The target is the ribonuclease P protein component from Petrotogaceae: MEGQTFKKKERLRLKRNFKNVFEKGGRLIDNNFVIIYVPNTMDYNRIAVIVNRKFGNAVVRNLIKRYIREIYRTNKTFFPLGYDFVFIPRKELSKNFKGIDYSQIKNQILKLVRKLEA

The starting binder is a nanobody (VHH) of 123 residues: EVQLVESGGGLVQPGGSLRLSCAASGFTFDDDDDIGWVRRAPGKGEELVARYMLMIDRTYYADSVKGRFTISADISKNTAYLQMNSLRVEDTAVYYCARDKFTDLRPNSFDIWGQGTLVTVSS

Backbone model:
């Protein structure tokens, strides 16, 4: 499936880029997610997922990370090119996580990202 | 009245330590807040020395202070702290506490600032 891969170069290294992302990044926010975005100097995107330890146990945290990475990988056309993105699932999502399936999470993320088109 | 009040500044010798406090009133720190310590030295612009992102429970430090300064917060006291160790003459500055509330479609920016507390590092 060309265009649905998630290469190692597309992983944002937060230790090196934390200042740029969190000082200069724009914000997309709803009850369930914060998405931070900042232009980079490349012709591809990099992403990171940050999940607070209070979100859930390791199984839950790894699951939401996998969901977010898969959503990005399979919906890249929704994301403008040349950006670094940081996805942060919020505490409110953790309260309802058992009642929300993958498709609902996908729709919430893509709804937020569409705000960049306006 | 919404305010941040810094305390704990003063004169200290190189190699010494100080603990700055930042008490919030008129609002309560919550998970949507970042707390920052910004310093301004004579002849220099503002430098963000530490940021505590409550939402993700992570801290950021400028390279100039990494390993020497520690930001923390006690939410039950509505107070943030900056522990400054191994102080150097170049740490001399007015230190400001600040709050950045996450809001949609805006760049990161601090919207509540304290009046600052002077730290002088001199033999």
């Amino acid at each position: 499936m060309e265009g649905q891969t998630f290469k190692k170069k597309e992983r944002l290294r937060l230790k090196r880029n934390f200042k740029n992302v969190f000082e200069k990044g724009g914000r997309l926010i709803d009850n369930n997610f914060v998405i931070i975005y900042v232009p980079n100097t490349m012709d591809y995107n990099r992403i990171a997922v940050i999940v607070n330890r209070k979100f859930g146990n390791a199984v839950v945290r790894n699951l939401i990370k996998r969901y977010i990475r898969e959503i990005y990988r399979t919906n890249k056309t929704f994301f403008p090119l040349g950006y670094d993105f940081v996805f942060i699932p919020r505490k409110e999502l953790s309260k309802n996580f058992k009642g929300i399936d993958y498709s609902q999470i996908k729709n919430q993320i893509l709804k937020l990202v569409r705000k960049l088109e306006a | 009245e919404v305010q941040l009040v810094e305390s704990g500044g003063g004169l200290v010798q190189p190699g010494g330590s100080l603990r700055l406090s930042c008490a919030a009133s008129g609002f309560t720190f919550d998970d949507d807040d970042d707390i920052g310590w910004v310093r301004r030295a004579p002849g220099k612009g503002e430098e963000l020395v530490a940021r505590y992102m409550l939402m993700i429970d992570r801290t950021y430090y400028a390279d100039s202070v990494k390993g020497r300064f520690t930001i923390s917060a006690d939410i039950s006291k509505n107070t943030a702290y900056l522990q400054m160790n191994s102080l150097r003459v170049e740490d001399t500055a007015v230190y400001y506490c600040a709050r950045d509330k996450f809001t949609d479609l805006r760049p990161n920016s601090f919207d509540i600032w304290g009046q600052g507390t002077l730290v002088t590092v001199s033999s």

The site spans target helix residues (Phe18, Lys19, Phe22 to Lys24, Lys91, Lys115, Leu116), strand residues (Gly26 to Ile29, Val34, Tyr37, Ile50, Ile88) and loop residues (Gly25, Asn52, Arg90), making it largely hydrophobic and basic. Numbering is sequential along each chain, with no antibody scheme applied. Every structure and binding effect described here is computed, and none is measured. Each step modifies the template, meaning the best design so far.

Step 1 introduces p.Ile56Tyr, and computed binding goes down. In the template, Ile56 of the binder's CDR2 rests against target Ile50 and Ile88. With tyrosine, the complex cannot be modelled reliably, perhaps because a large ring bearing a hydroxyl fits this aliphatic patch poorly. The starting design remains the template.

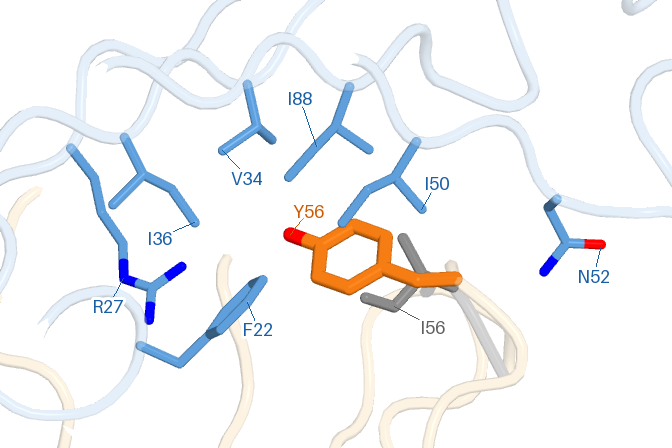
The p.Ile56Tyr change, old side chain in gray and new in orange, with target residues including Phe22, Ile50 and Ile88 in blue. Here and below, any dashes link polar atoms that lie close in one sampled model; some don't hold up in repeat predictions, and the text doesn't count them.

With p.Met55Glu/p.Thr103Ser in step 2, computed binding also goes down, and the pair is dropped. Binder Met55 lies against target Val34 and Arg90 and hydrogen-bonds through its backbone to target Asn52, whereas Thr103 in CDR3 only grazes the target. The variant has no dependable placement. A charge beside Val34 may be costly even with Arg90 nearby, but the two changes are not separated.

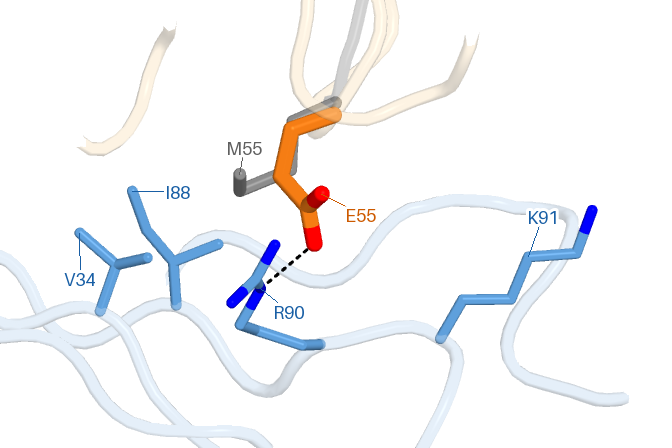
The p.Met55Glu change with target Val34, Ile88, Arg90 and Lys91.

Step 3 makes p.Met53Ile/p.Leu105Val, and computed binding goes up. Binder residue 53 still meets target Phe18 and Phe22, and residue 105 stays peripheral. Binder Ile56 and Phe102 now reach target Phe22, while framework Leu48 leaves target Glu23. Closer packing around Phe22 is a plausible cause, though neither change can be credited alone. Both enter the template.

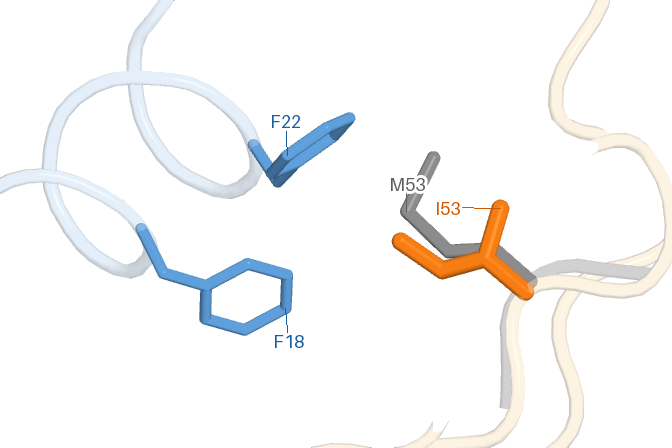
The p.Met53Ile change beside target Phe18 and Phe22.

After p.Phe102Met in step 4, computed binding goes up again. The CDR3 phenylalanine touches target Phe22, Arg27, Val34 and Ile88, with a backbone hydrogen bond to Arg27. Methionine retains only Phe22, and binder Tyr60 gains contact with target Lys19. The contacts do not readily explain the gain, although a flexible side chain might help neighboring loops settle. Met102 is carried forward.

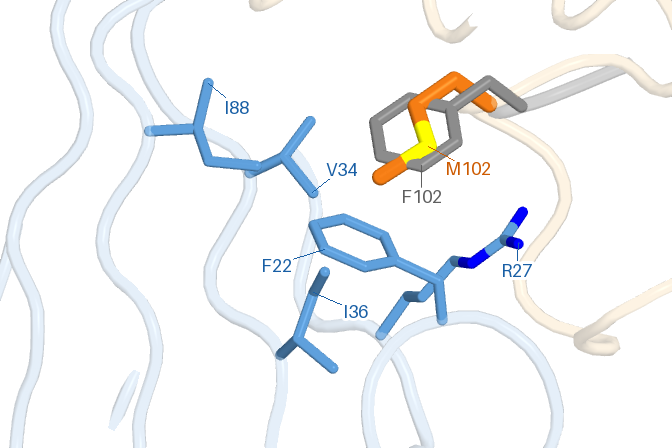
The p.Phe102Met change among target Phe22, Arg27, Val34 and Ile88.

In step 5, p.Met102Leu/p.Val105Asn sends computed binding down. Binder residue 102 trades target Phe22 for packing and a backbone hydrogen bond with target Arg27, while residue 105 remains marginal. Binder Thr103 shifts from target Ile29 to Arg90, and binder Pro107 loses target Lys24. This rearrangement of CDR3 may be unfavorable, and the template is unchanged.

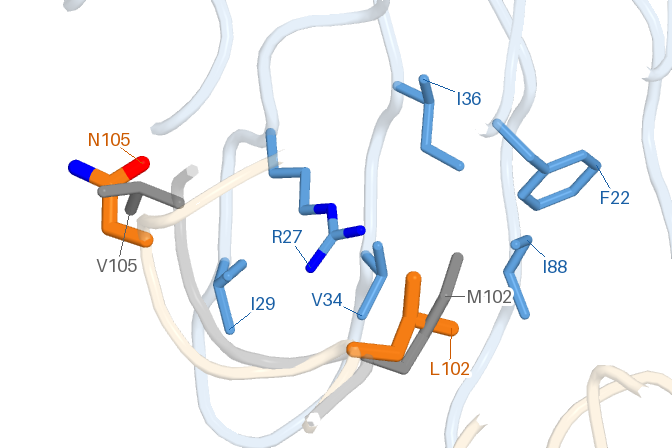
The p.Met102Leu/p.Val105Asn changes with target Phe22, Arg27 and Ile29.

Step 6 tests p.Met55Ile/p.Asn108Ser, for which computed binding goes down. Both positions keep their target partners: Val34, Asn52, Ile88 and Arg90 for residue 55, and Glu23 for residue 108. Binder Asp31 gains a salt bridge to target Arg90 and a hydrogen bond to the backbone of target Lys91. However, binder Lys101 and Asp104 lose backbone hydrogen bonds to target Arg27, and these CDR3 losses may outweigh the gains. The pair is set aside.

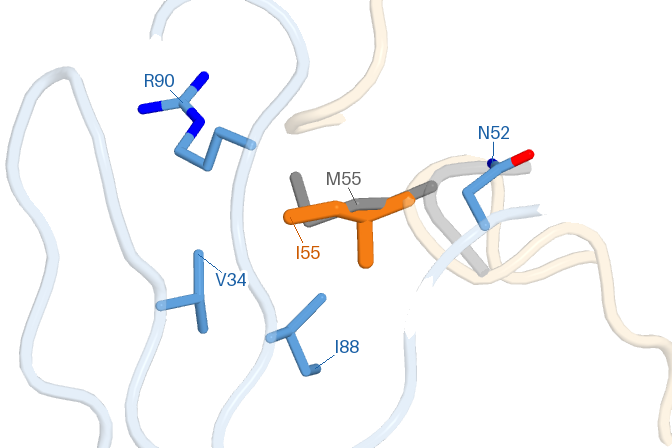
The p.Met55Ile change with target Val34, Asn52, Ile88 and Arg90.

On p.Asp34Tyr in step 7, computed binding goes down, so the template keeps aspartate. This CDR1 residue only brushes target Arg27, and tyrosine adds just faint contact with target Phe22 and Glu23. Removing a negative charge near Arg27 probably costs more than the loosely placed ring returns.

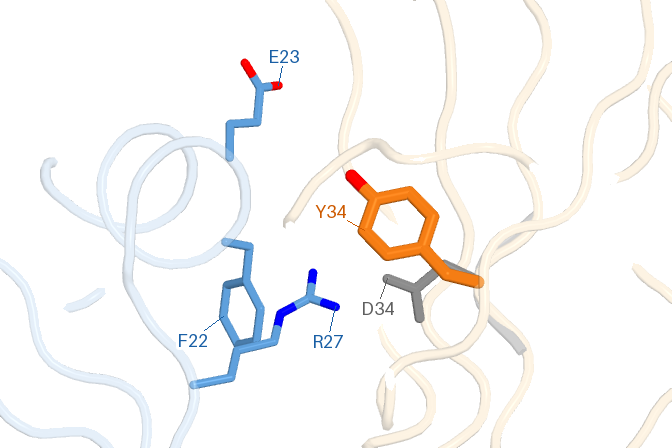
The p.Asp34Tyr change near target Phe22, Glu23 and Arg27.

Step 8, p.Ile53Phe/p.Met55Val, brings computed binding down and is not retained. Binder Phe53 keeps target Phe18 and Phe22 and adds Lys19, but the shorter Val55 gives up target Val34 and Arg90. Binder Tyr60 also loses target Phe18. Reduced reach at position 55 or extra bulk at 53 could be responsible.

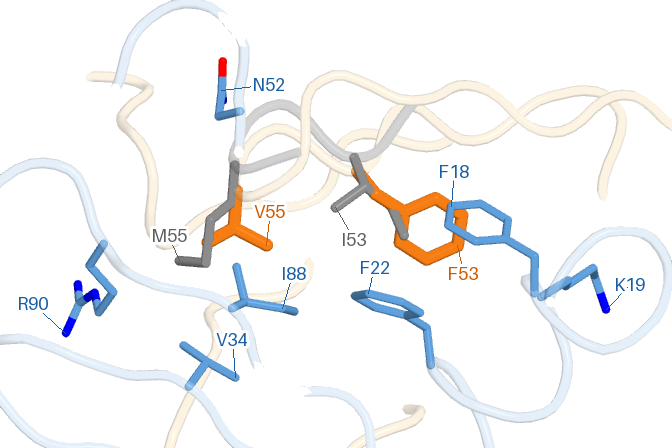
The p.Ile53Phe/p.Met55Val changes with target Phe18, Phe22, Val34, Ile88 and Arg90.

With p.Leu54Ile/p.Ile56His in step 9, computed binding goes down sharply. In the template, which stands, binder Leu54 makes a backbone hydrogen bond to target Asn52, and binder Ile56 nestles among target Phe22, Ile50 and Ile88. No trustworthy complex emerges for the variant. A polar ring at 56 is a likely liability, as with tyrosine, though the change at 54 may contribute.

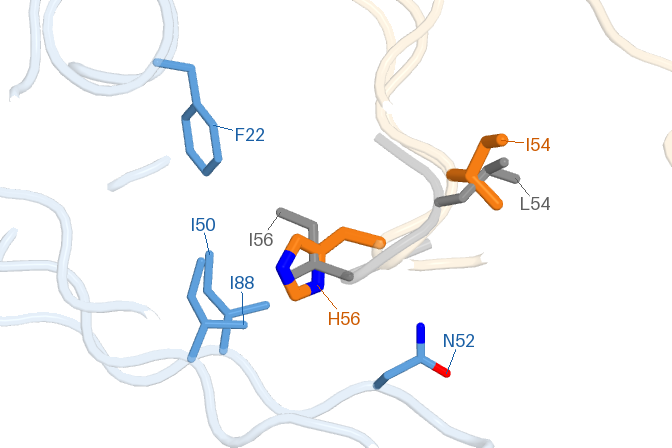
The p.Leu54Ile/p.Ile56His changes with target Phe22, Ile50, Asn52 and Ile88.

Step 10 introduces p.Met55Ile/p.Val105Phe, and computed binding goes up by a large margin. Where binder Val105 only skims the surface, Phe105 lies against target Leu28 and Lys115 and forms a main-chain hydrogen bond with the backbone of target Arg27. Ile55 preserves the methionine's contacts. As in step 6, binder Asp31 engages target Arg90 and Lys91, while binder Lys101 and Asp104 lose their backbone bonds to Arg27. Binder Asp34 now forms a salt bridge with that arginine.

Because Ile55 also appears in the unsuccessful step 6, the ring's new packing on a leucine and a lysine is the likelier source of the gain, although neither change is tested alone. Both join the template.

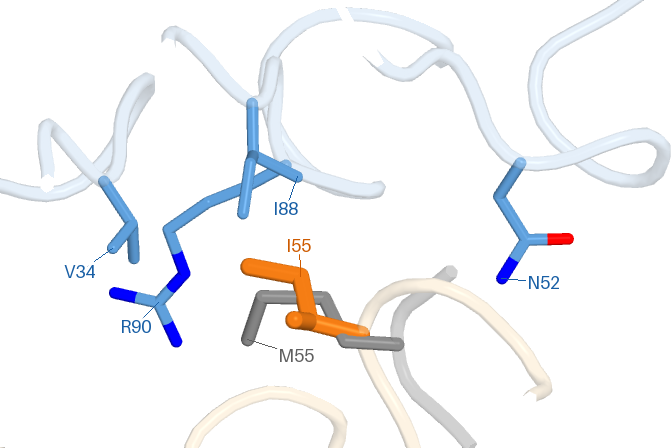
The p.Met55Ile change amid target Val34, Asn52, Ile88 and Arg90.

In step 11, p.Ile56Gln/p.Arg106Leu drives computed binding far down and is discarded. Binder Ile56 by now contacts target Phe18, Phe22, Ile50 and Ile88, whereas binder Arg106 hardly meets the target. The variant cannot be placed with confidence. An amide within that hydrophobic cluster is the more probable cause, consistent with the earlier changes at 56.

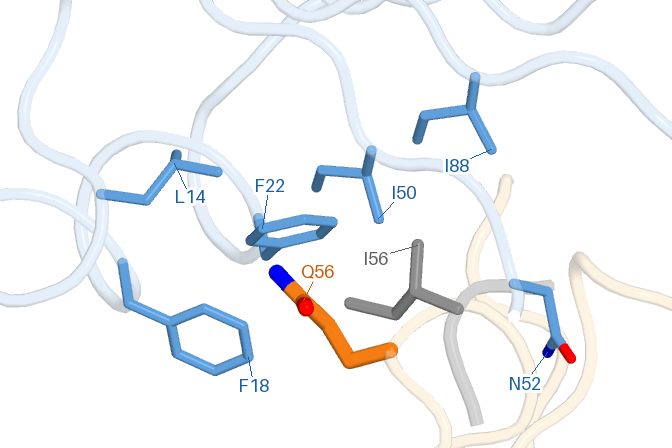
The p.Ile56Gln change with target Phe18, Phe22, Ile50 and Ile88.

Step 12 makes p.Ile55Thr/p.Phe105Pro, and computed binding goes down steeply. Both positions retain backbone hydrogen bonds but lose their packing, residue 55 on target Val34, Ile88 and Arg90, and residue 105 on target Leu28 and Lys115. The salt bridges from binder Asp31 and Asp34 disappear too. Backbone bonding apparently cannot compensate for these side-chain contacts, and the template is kept.

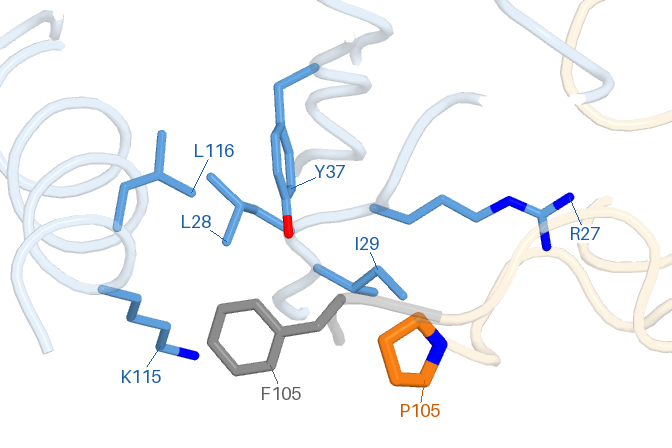
The p.Phe105Pro change with target Arg27, Leu28 and Lys115.

For p.Asp100Glu/p.Asp104Gly in step 13, computed binding goes far down. Binder Asp100 forms a salt bridge with target Arg27, which the longer glutamate fails to hold. Binder Asp104 pairs with target Lys115 and hydrogen-bonds to the backbone of target Ile29, and glycine does neither. The bridge from binder Asp34 to Arg27 also breaks. Any of these losses could matter, and the template's aspartates stay.

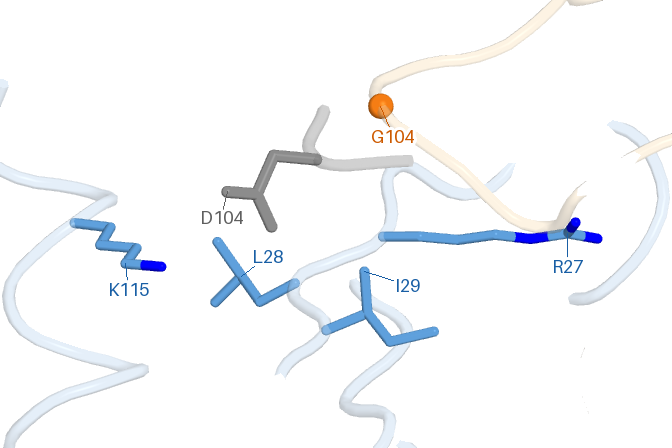
The p.Asp104Gly change with target Arg27, Leu28, Ile29 and Lys115.

With p.Arg58Met in step 14, computed binding goes down. Either side chain at this CDR2 position leans on target Phe18, and binder Tyr60 even gains a hydrogen bond to target Glu23. The contacts leave the decline unexplained, and Arg58 is retained.

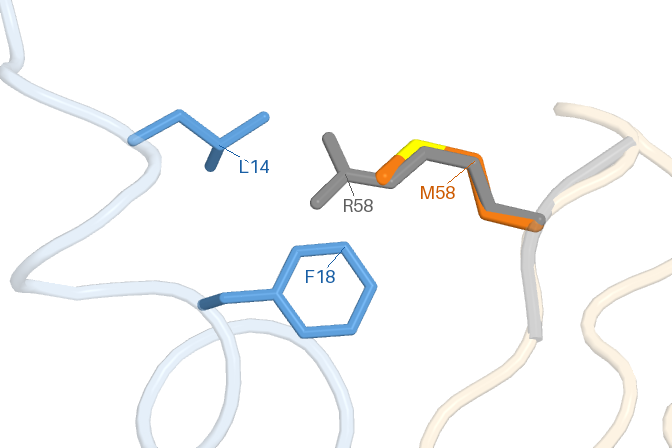
The p.Arg58Met change beside target Leu14 and Phe18.

Step 15, p.Asp100Glu/p.Asp104Pro, takes computed binding down markedly and is rejected. Here binder Glu100 keeps the salt bridge to target Arg27, but proline forfeits the bonds to target Lys115 and Ile29. Together with step 13, this suggests that binder Asp104 matters. Both variants also carry Glu100 and lose the binder's Asp34 bridge, however, so the attribution is uncertain.

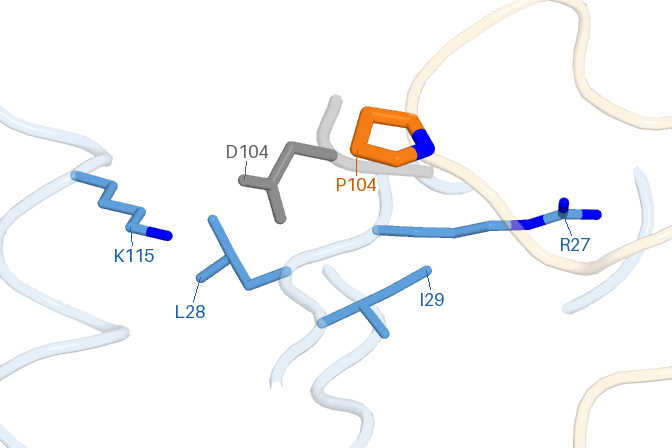
The p.Asp104Pro change with target Arg27, Leu28, Ile29 and Lys115.

In step 16, p.Ile53Leu/p.Phe105Gly sends computed binding far down, leaving the template as it is. Binder Leu53 maintains contact with target Phe18 and Phe22. Gly105 keeps the main-chain bond to target Arg27 but has no side chain to cover target Leu28 and Lys115. The missing ring is the likeliest explanation, in line with step 12.

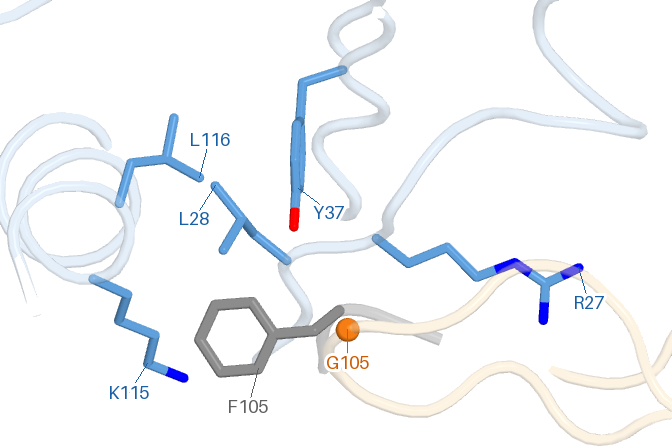
The p.Phe105Gly change with target Arg27, Leu28, Tyr37 and Lys115.

The best design overall comes from step 10 and carries p.Met53Ile/p.Met55Ile/p.Phe102Met/p.Leu105Phe relative to the start. Its computed binding is far higher, and its interface is predicted with confidence.

Its sequence is: EVQLVESGGGLVQPGGSLRLSCAASGFTFDDDDDIGWVRRAPGKGEELVARYILIIDRTYYADSVKGRFTISADISKNTAYLQMNSLRVEDTAVYYCARDKMTDFRPNSFDIWGQGTLVTVSS

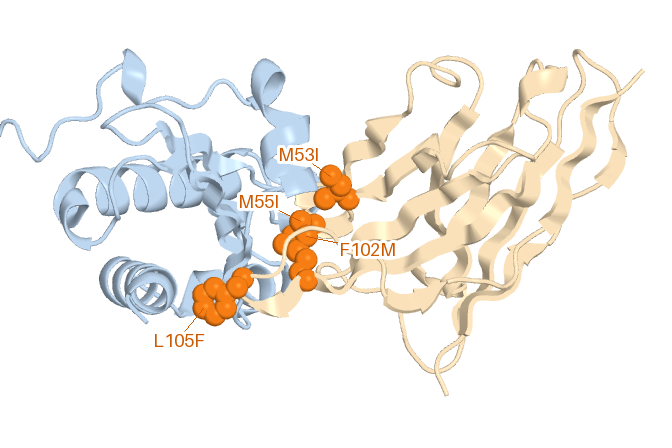
The whole final complex, target in pale blue and binder in pale orange, with side chains that differ from the start as orange spheres.

The predictions favor a binder with an aliphatic CDR2: Ile53 on target Phe18 and Phe22, Ile55 on target Val34, Ile88 and Arg90, and Ile56 among those phenylalanines and target Ile50 and Ile88. Arginine is preferred to methionine at binder position 58. In CDR3 they favor a flexible methionine at 102 and an aromatic ring at 105, over target Leu28 and Lys115. Binder aspartates complement the target's positive charges: Asp30 with Lys91, Asp31 and Asp32 with Arg90, Asp34 and Asp100 with Arg27, and Asp104 with Lys115. Although much of the evidence comes from paired changes, the predictions argue against polar or aromatic residues at binder position 56, short or charged ones at 55, removing the ring at 105, and giving up the carboxylates at 34 and 104.